The target is methylated-DNA--protein-cysteine methyltransferase: MAKHFRVTEYQERVYSLLRQIPEGKVSTYVAMSNALGSSPRAIGGALRRNPFAPEVPCHRVISADGYVGGFEGAWQKTPSGINTEKKLELLKGEGVLFDDKGRLVERSRLWADFAV

The starting design is an 82-residue minibinder: GELSEAELRRRLAELLERLARAVGLTVEEFDYEYYSREFFRRNERRFRRFARENGIEFRDDTSNGPIEKIWELERALAELAQ

Predicted structure:
Amino acid sequence: MAKHFRVTEYQERVYSLLRQIPEGKVSTYVAMSNALGSSPRAIGGALRRNPFAPEVPCHRVISADGYVGGFEGAWQKTPSGINTEKKLELLKGEGVLFDDKGRLVERSRLWADFAV
Amino acid sequence: GELSEAELRRRLAELLERLARAVGLTVEEFDYEYYSREFFRRNERRFRRFARENGIEFRDDTSNGPIEKIWELERALAELAQ
């Protein structure tokens, strides 16, 4: 059956994992890539192309070193409409806070218990 | 763009290999470090040199020019898949 949305099989696998991240928690590009046998770069690409944001919560993924964004500026121009400012706003509404350097305040918010 | 999927994948692979080499990594190692802010800051001068050598523009308030080029190619590939 042809899908109504043009997402790849890889994107579907990534989005299936995104849905598992609980509200109030965040995971990492590395943790997701390990769960799929993929790479953090490929995960980030699928997240940037997420046409279901924020219901499929690509905003709940941060860098393994605890920063809300990996590189300043550039990825904020993704087609999903989720930039760093929006990401911080969504996460703040879920109780997930970052300091003035963009670092996660509560490391206990990190989550990686994916069911693959 | 009217570039084929195969040509876009070839250009992306070539760019990734050259960039990873410029920071002393394999592509697999680079992909692992891709979102590390510490890695990027540690290698900022190498990224800037690579950008100059390859005609890639850095903006005043960012040091991510080569990464933007990668995302441009990735975006073009995604559009072809739709």
């Amino acid at each position: 059956m042809a899908k109504h949305f043009r997402v790849t099989e890889y994107q579907e696998r990534v989005y299936s994992l995104l849905r598992q991240i609980p509200e109030g928690k965040v995971s990492t590009y590395v943790a997701m890539s390990n769960a799929l046998g993929s790479s953090p770069r490929a995960i980030g690409g699928a997240l940037r192309r997420n046409p279901f944001a924020p219901e499929v919560p690509c905003h709940r993924v941060i860098s393994a070193d605890g920063y809300v964004g990996g590189f300043e500026g550039a990825w904020q121009k993704t087609p999903s409409g989720i930039n760093t400012e929006k990401k911080l706003e969504l996460l703040k509404g879920e109780g997930v806070l970052f300091d003035d350097k963009g670092r996660l305040v509560e490391r206990s918010r990190l989550w990686a218990d994916f069911a693959v | 763009g009217e570039l084929s999927e195969a040509e876009l994948r070839r250009r992306l692979a070539e760019l990734l290999e050259r960039l990873a080499r410029a920071v002393g990594l394999t592509v697999e190692e680079f992909d692992y470090e891709y979102y590390s802010r510490e890695f990027f800051r540690r290698n900022e001068r190498r990224f800037r040199r690579f950008a100059r050598e390859n005609g890639i523009e850095f903006r005043d308030d960012t040091s991510n020019g080569p990464i933007e080029k990668i995302w441009e190619l990735e975006r073009a590939l995604a559009e072809l898949a739709q």

The site combines helical target residues, including Tyr29, Pro40, Gly44 and the positively charged Arg41, Arg48 and Arg49, with loops carrying Asp65, Tyr67, Phe71, Glu72 and Trp75. All structures and effects on binding are computed, not measured. Every mutation is in the binder, and each mutant is built on and compared with the running best, initially the starting design.

## Mutant 1

Problem: What do p.Ile67Met and p.Ile70Gln do in helix 4?

Solution: Computed binding drops sharply. Beforehand, binder Ile67 only grazes target Phe71, and Ile70 has no stable partner. The mutant cannot be placed reliably, and those sparse contacts do not explain the loss.

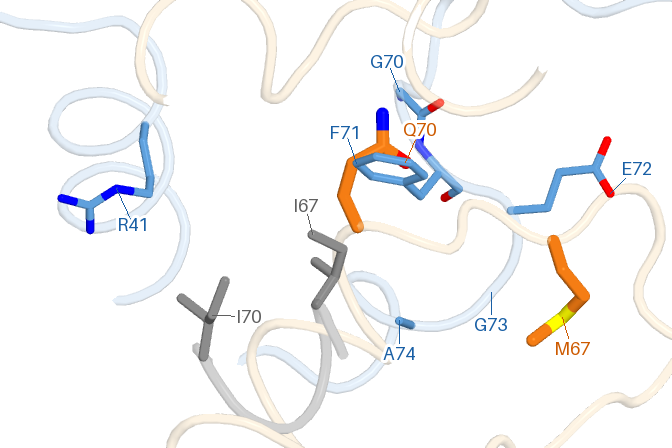
Mutations p.Ile67Met and p.Ile70Gln are overlaid on the earlier pose near target Phe71, with old side chains gray, new ones orange and target residues blue. The close-ups each come from a single predicted structure, whose polar contacts are dashed; the text goes by what most predictions agree on, which may be fewer bonds.

## Mutant 2

Problem: How does p.Tyr34Gln in helix 2 fare with p.Arg75Asp in helix 4?

Solution: The pair comes out far behind in the prediction, with no dependable pose. Binder Tyr34 originally rests against target Arg41, while binder Arg75 has no lasting contact. Losing the ring may be costly, but this mutant cannot separate the two mutations.

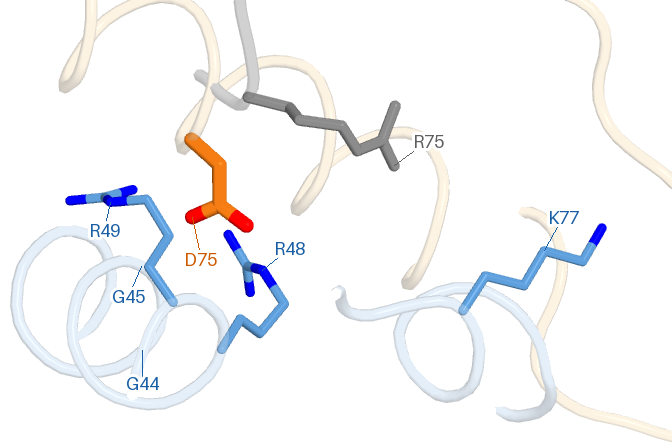
Mutation p.Arg75Asp is overlaid on the earlier pose near target Arg48 and Arg49.

## Mutant 3

Problem: What does p.Arg75Asp do alone?

Solution: It is predicted to improve binding and joins the running best. The aspartate forms salt bridges with target Arg48 and Arg49, although binder Tyr35 and Glu74 lose their bonds to target Arg48. A negative charge plausibly suits this basic patch better than another arginine. The result also points to p.Tyr34Gln as the liability in mutant 2.

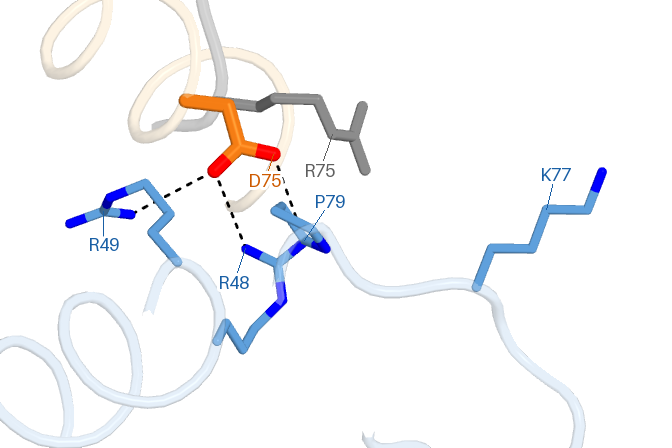
Mutation p.Arg75Asp appears with target Arg48, Arg49, Lys77 and Pro79.

## Mutant 4

Problem: What follows from p.Tyr35Ser, in the loop after helix 2, with p.Arg37Lys in helix 3?

Solution: Binding is much less likely, by the model, and the pose shifts. Binder Tyr35 lies against target Tyr29, Pro40, Gly44 and Phe71, whereas the small serine reaches only Tyr29. Lysine trades the arginine's contacts with target Asp65, Tyr67, Gly69 and Lys101 for a salt bridge to Glu72. Either change could be responsible.

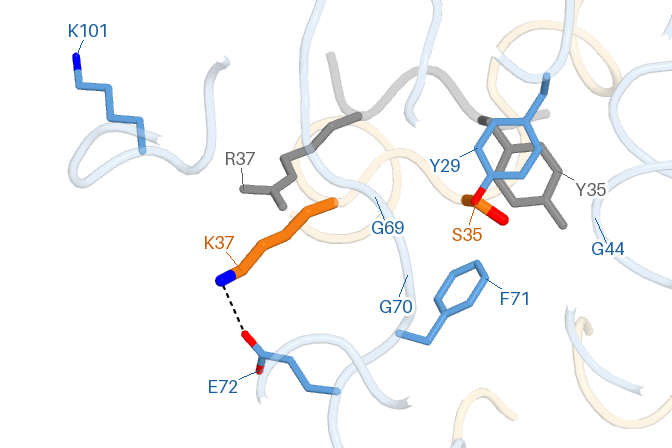
Mutations p.Tyr35Ser and p.Arg37Lys appear with target Tyr29, Phe71 and Glu72.

## Mutant 5

Problem: How does p.Asp31Trp in helix 2 combine with p.Tyr35Phe?

Solution: Together they are predicted to impair binding severely, leaving no trustworthy pose. Tryptophan cannot reproduce the salt bridge from binder Asp31 to target Arg41. Phenylalanine removes only a hydroxyl, so the lost charge is the likelier cause, though unproven.

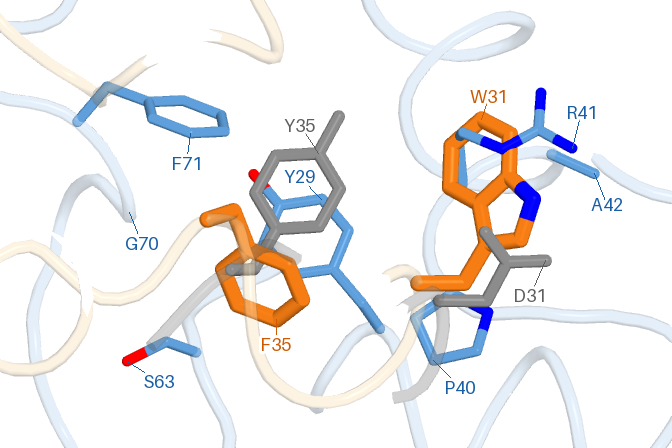
Mutations p.Asp31Trp and p.Tyr35Phe are overlaid on the earlier pose near target Tyr29 and Arg41.

## Mutant 6

Problem: What about p.Asp61Tyr in a loop and p.Asn64Ser in helix 4?

Solution: Computed binding stays about level, and the running best stands. Binder position 61 goes from brushing target Gly73 to brushing Phe71, while serine gives up the asparagine's packing against that same ring. These contacts seem to matter little here, unless the effects cancel.

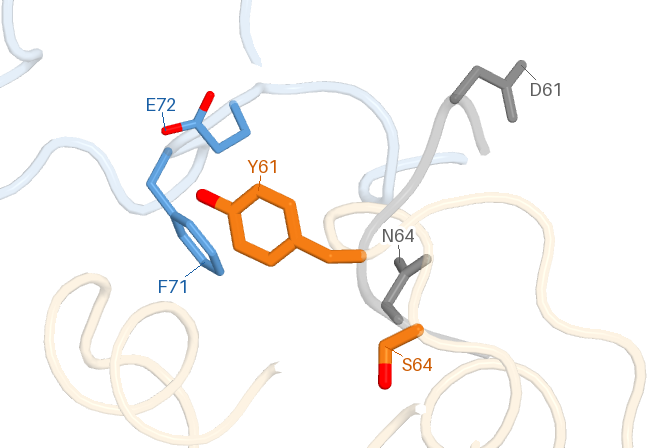
Mutations p.Asp61Tyr and p.Asn64Ser appear near target Phe71 and Glu72, with the old binder overlaid on the new pose.

## Mutant 7

Problem: What happens with p.Phe40Tyr in helix 3 and p.Gln82Glu at the C-terminus?

Solution: This mutant comes out ahead in the prediction, and both mutations carry forward. Tyrosine preserves aromatic packing with target Phe71, while position 82 loses a faint contact with target Arg6. Elsewhere, binder Arg37 gains a salt bridge to target Glu72, and binder Asn64 hydrogen-bonds to that residue's backbone. The benefit may be indirect, and neither mutation can claim it alone.

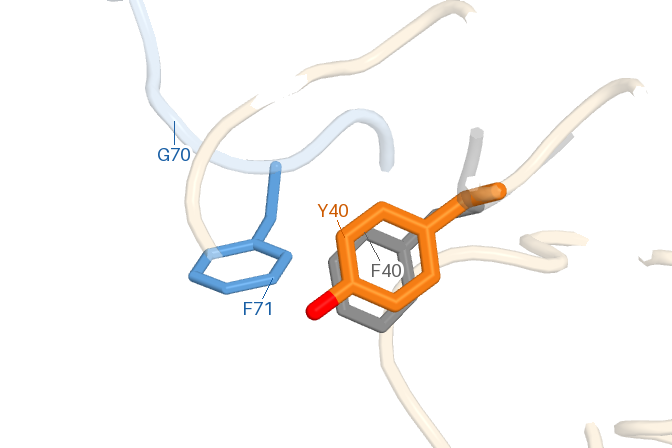
Mutation p.Phe40Tyr appears beside target Gly70 and Phe71.

## Mutant 8

Problem: How does the loop respond to p.Asp61Leu?

Solution: Computed binding goes down. In the running best, binder Asp61 now sits against target Glu72 and Gly73, hydrogen-bonding to the latter's backbone. Leucine holds neither, and the newly gained bonds to target Glu72 disappear. This polar network may explain why replacing the aspartate costs more than in mutant 6, where it is scarcely engaged beforehand.

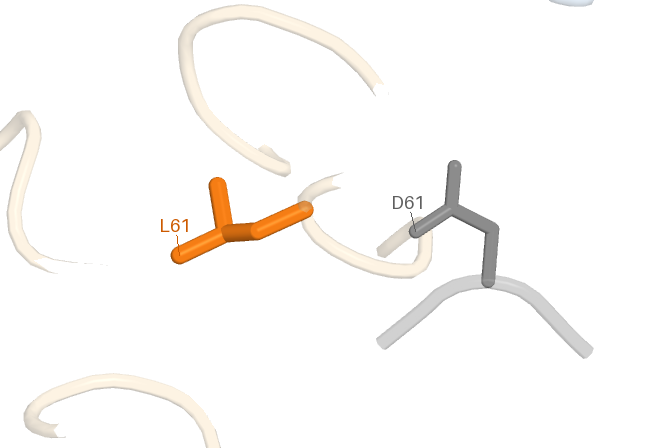
Mutation p.Asp61Leu is shown with the old binder overlaid on the new pose.

## Mutant 9

Problem: What is the effect of p.Tyr35Leu with the reversion p.Tyr40Phe?

Solution: The mutant falls far behind in the prediction. Leucine retains target Tyr29 and Phe71 but loses Pro40, Gly44 and Gly70. Either ring at binder position 40 meets target Phe71, so the contacts cast more suspicion on the leucine.

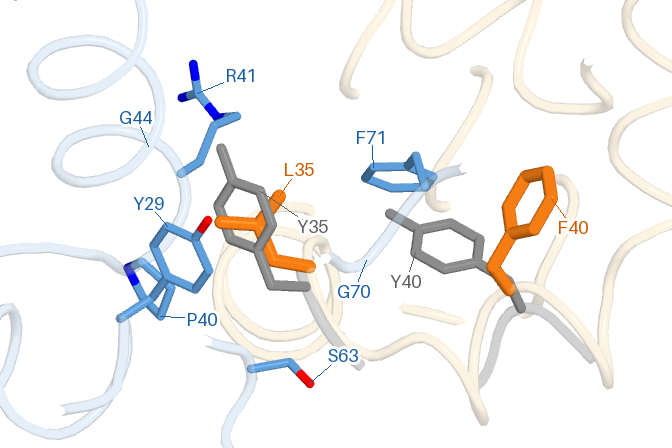
Mutations p.Tyr35Leu and p.Tyr40Phe appear with target Tyr29, Pro40 and Phe71.

## Mutant 10

Problem: Where do p.Trp71His in helix 4 and the reversion p.Glu82Gln lead?

Solution: The mutant is more likely to bind, by the model, and becomes the running best. Histidine keeps the tryptophan's packing with target Arg48 and Phe71 but not Gln76, and glutamine again skims target Arg6. Binder Asp31 gains a backbone-to-backbone hydrogen bond with target Arg41, while binder Asn64 loses its bond to target Glu72. A smaller ring may let the binder settle differently, but neither mutation is tested alone.

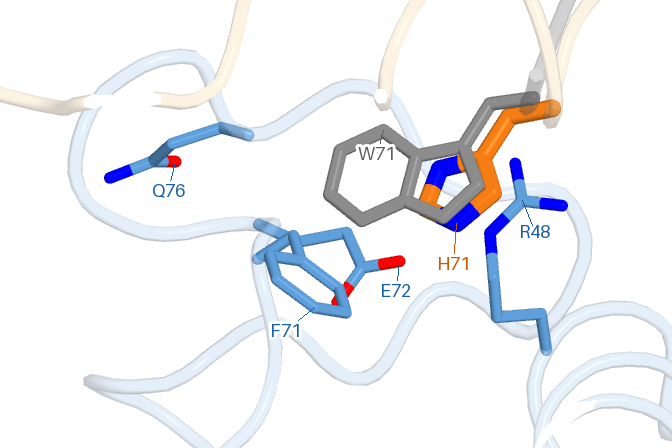
Mutation p.Trp71His appears with target Arg48, Phe71 and Gln76.

## Mutant 11

Problem: What does p.Tyr34Met do in helix 2?

Solution: It is predicted to impair binding. Tyrosine contacts both target Arg41 and Phe71, while methionine keeps only Arg41. Binder Arg59 also parts from target Trp75. A broad ring seems to span this spot better than a flexible chain, consistent with the glutamine in mutant 2.

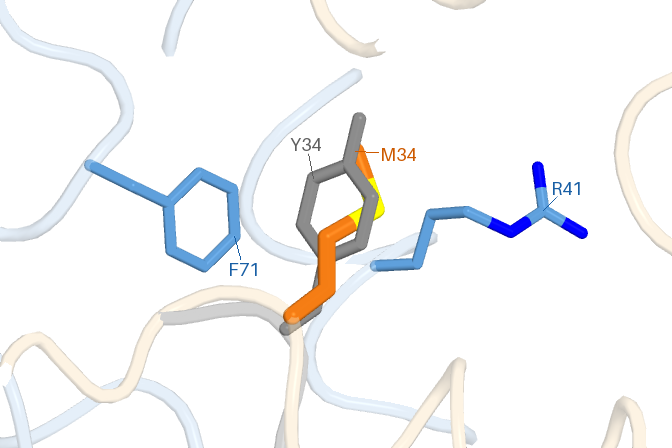
Mutation p.Tyr34Met is shown with target Arg41 and Phe71.

## Mutant 12

Problem: How do p.Leu16Phe in helix 1 and p.Arg59Pro in a loop fare?

Solution: Computed binding falls steeply. Phenylalanine still leans on target Arg41, but the backbone bond between that residue and binder Asp31 is lost. Proline gives up the contact with target Trp75. Extra bulk or a constrained loop could each account for the drop.

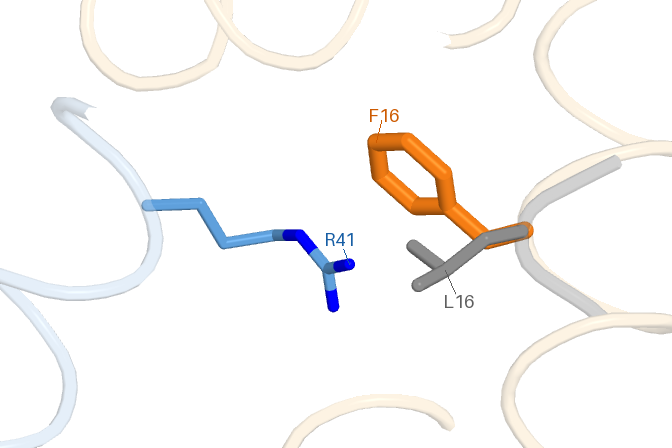
Mutation p.Leu16Phe appears beside target Arg41.

## Mutant 13

Problem: What does p.Tyr35Leu do by itself?

Solution: It makes binding far less likely, by the model. Leucine touches target Tyr29 and Trp75 but misses Pro40, Gly44 and Phe71, and binder Glu38 loses its backbone bond to target Asp65. The short, branched side chain apparently cannot fill the tyrosine's place, which could also explain mutant 9.

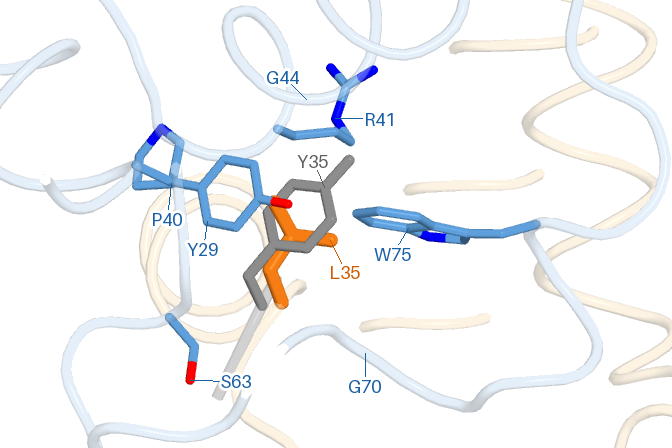
Mutation p.Tyr35Leu appears with target Tyr29, Pro40, Gly44 and Trp75.

## Mutant 14

Problem: How does p.Asp31Leu affect the design?

Solution: Predicted binding suffers heavily, and no reliable pose emerges. The aspartate holds target Arg41 through packing, a backbone hydrogen bond and a salt bridge. Leucine is similar in size but uncharged, suggesting that the negative charge is what counts, in line with mutant 5.

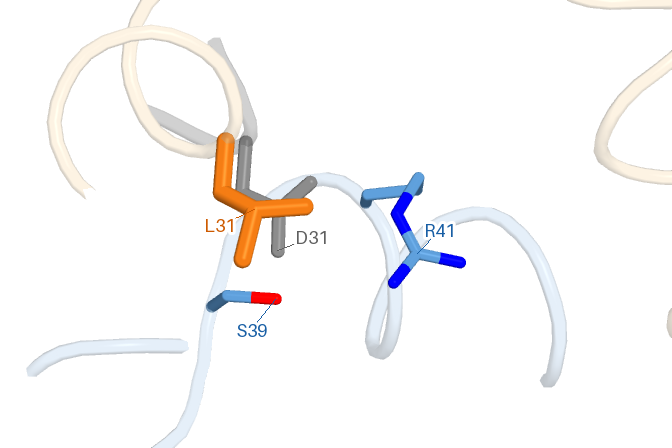
Mutation p.Asp31Leu is overlaid on the earlier pose near target Ser39 and Arg41.

## Mutant 15

Problem: What comes of p.Tyr35Met?

Solution: It roughly ties in the prediction and is not carried forward. Methionine loses target Phe71 but keeps Tyr29, Pro40 and Gly44. Binder Glu38 gains a hydrogen bond to target Tyr67 while approaching the like-charged Asp65. Unlike leucine or serine, this long, unbranched chain reaches target Pro40 and Gly44, so reach may matter more than aromaticity.

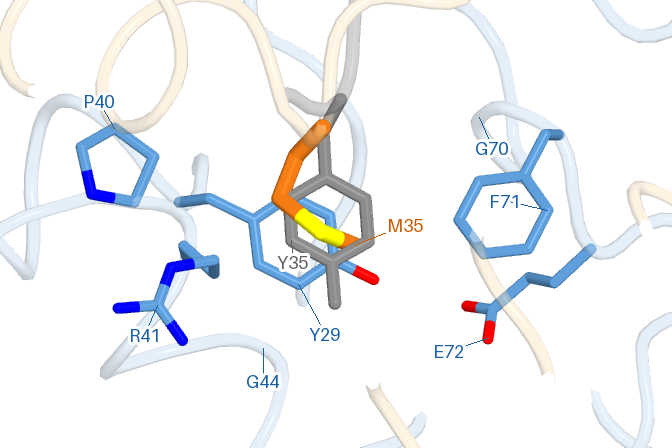
Mutation p.Tyr35Met is shown with target Tyr29, Pro40 and Gly44.

## Mutant 16

Problem: What does p.Ser36His do in the same loop?

Solution: Computed binding goes down sharply, and the binder adopts a different pose. Serine hydrogen-bonds to target Asp65, whereas histidine bonds to and rests against target Arg6. The ring is probably too large for the serine's original position.

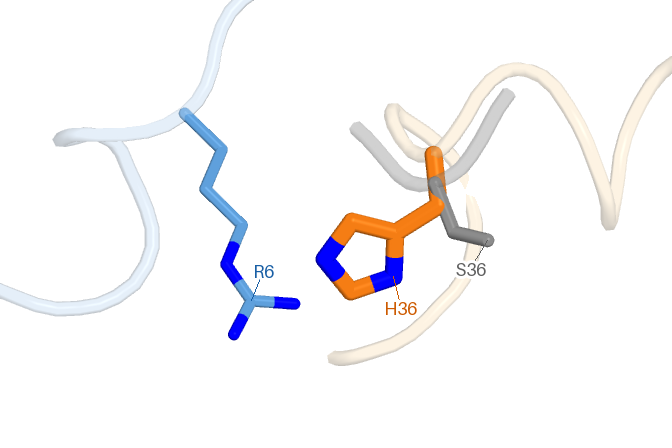
Mutation p.Ser36His appears near target Arg6, with the old binder overlaid on the new pose.

## Mutant 17

Problem: What happens when p.Asp31Leu is paired with p.Tyr35Val?

Solution: The pair trails far behind in the prediction and cannot be placed with confidence. Leucine removes the charge facing target Arg41, and valine is probably too short to span target Tyr29, Pro40 and Gly44. Since p.Asp31Leu is so damaging alone, the valine's share is unknown.

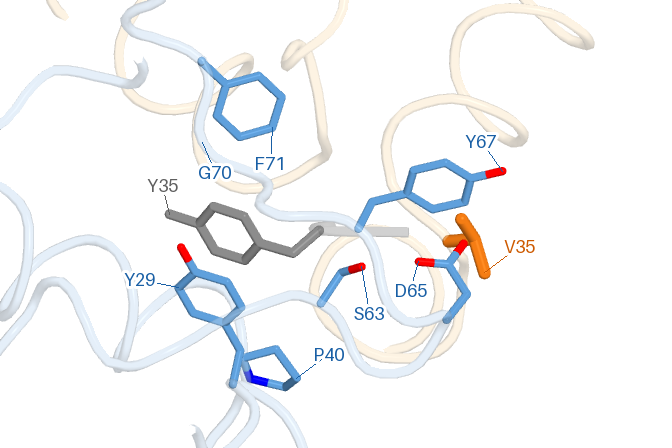
Mutation p.Tyr35Val is overlaid on the earlier pose near target Tyr29, Pro40 and Phe71.

## Mutant 18

Problem: How does p.Tyr40Phe fare alongside p.Arg59Asp?

Solution: Binding becomes less likely, by the model. Phenylalanine maintains packing with target Phe71, while aspartate loses the arginine's contact with target Trp75. That contact also vanishes in mutant 15 at no net cost, so the missing hydroxyl or the reversed charge may contribute.

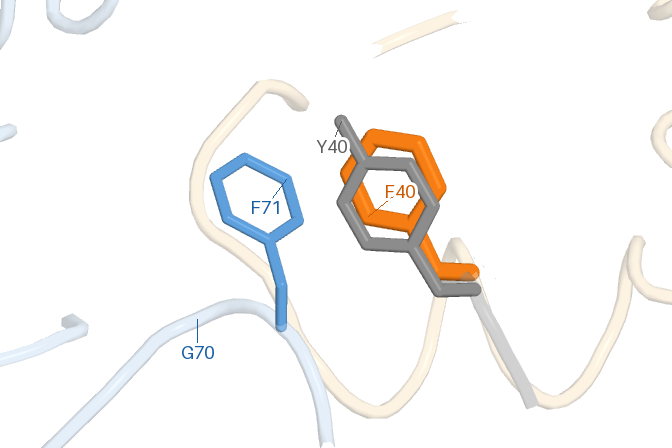
Mutation p.Tyr40Phe appears beside target Gly70 and Phe71.

## Mutant 19

Problem: What is the effect of p.Asp75Glu in helix 4?

Solution: It is predicted to impair binding. Aspartate forms a salt bridge with target Arg48, but the longer glutamate only grazes Arg48, Arg49 and Pro79. Target Arg48 bonds instead to binder Tyr35, His71 and Glu74, apparently without making up the difference. Placement of the charge seems to matter as well as its sign.

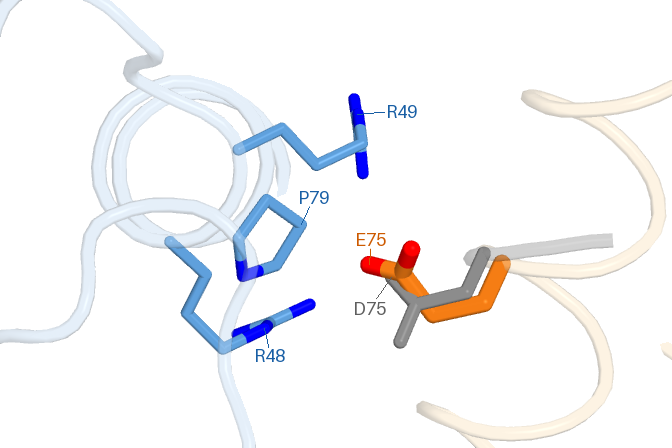
Mutation p.Asp75Glu appears with target Arg48, Arg49 and Pro79.

## The overall best

Mutant 10 is the overall best, far ahead of the start in predicted binding and with a confidently modelled interface. It carries p.Phe40Tyr, p.Trp71His and p.Arg75Asp.

Its sequence is: GELSEAELRRRLAELLERLARAVGLTVEEFDYEYYSREFYRRNERRFRRFARENGIEFRDDTSNGPIEKIHELEDALAELAQ

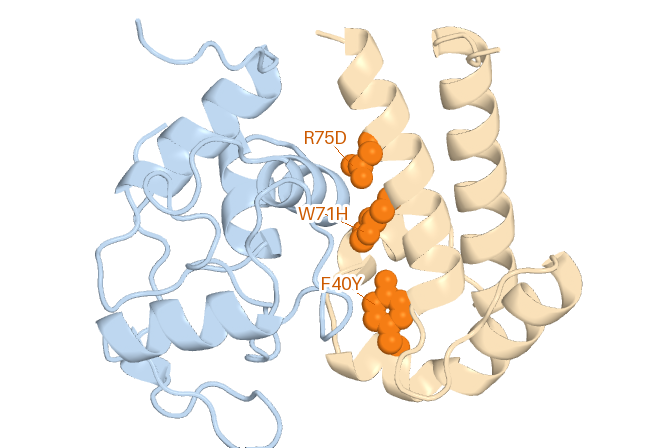
The final complex shows the target in pale blue and the binder in pale orange, with side chains that differ from the start as orange spheres.

## What this target wants

The predictions favor well-placed acids opposite the target's arginines: binder Asp31 and Glu74 facing target Arg41, and the short binder Asp75 facing target Arg48. Binder position 35 does best with tyrosine or methionine, which reach across target Tyr29, Pro40 and Gly44. Beside it, the model prefers an aromatic Tyr34 and a small Ser36, which joins the backbone of binder Arg37 and Glu38 in hydrogen-bonding to target Asp65. Binder Tyr40 and His71 are favored around target Phe71, though only on the evidence of paired mutations.

The predictions argue against hydrophobic replacements for binder Asp31, short or branched side chains at 35, bulk at 36 and a longer acid at 75. They also favor keeping binder Asp61 wherever it bonds to the target's backbone.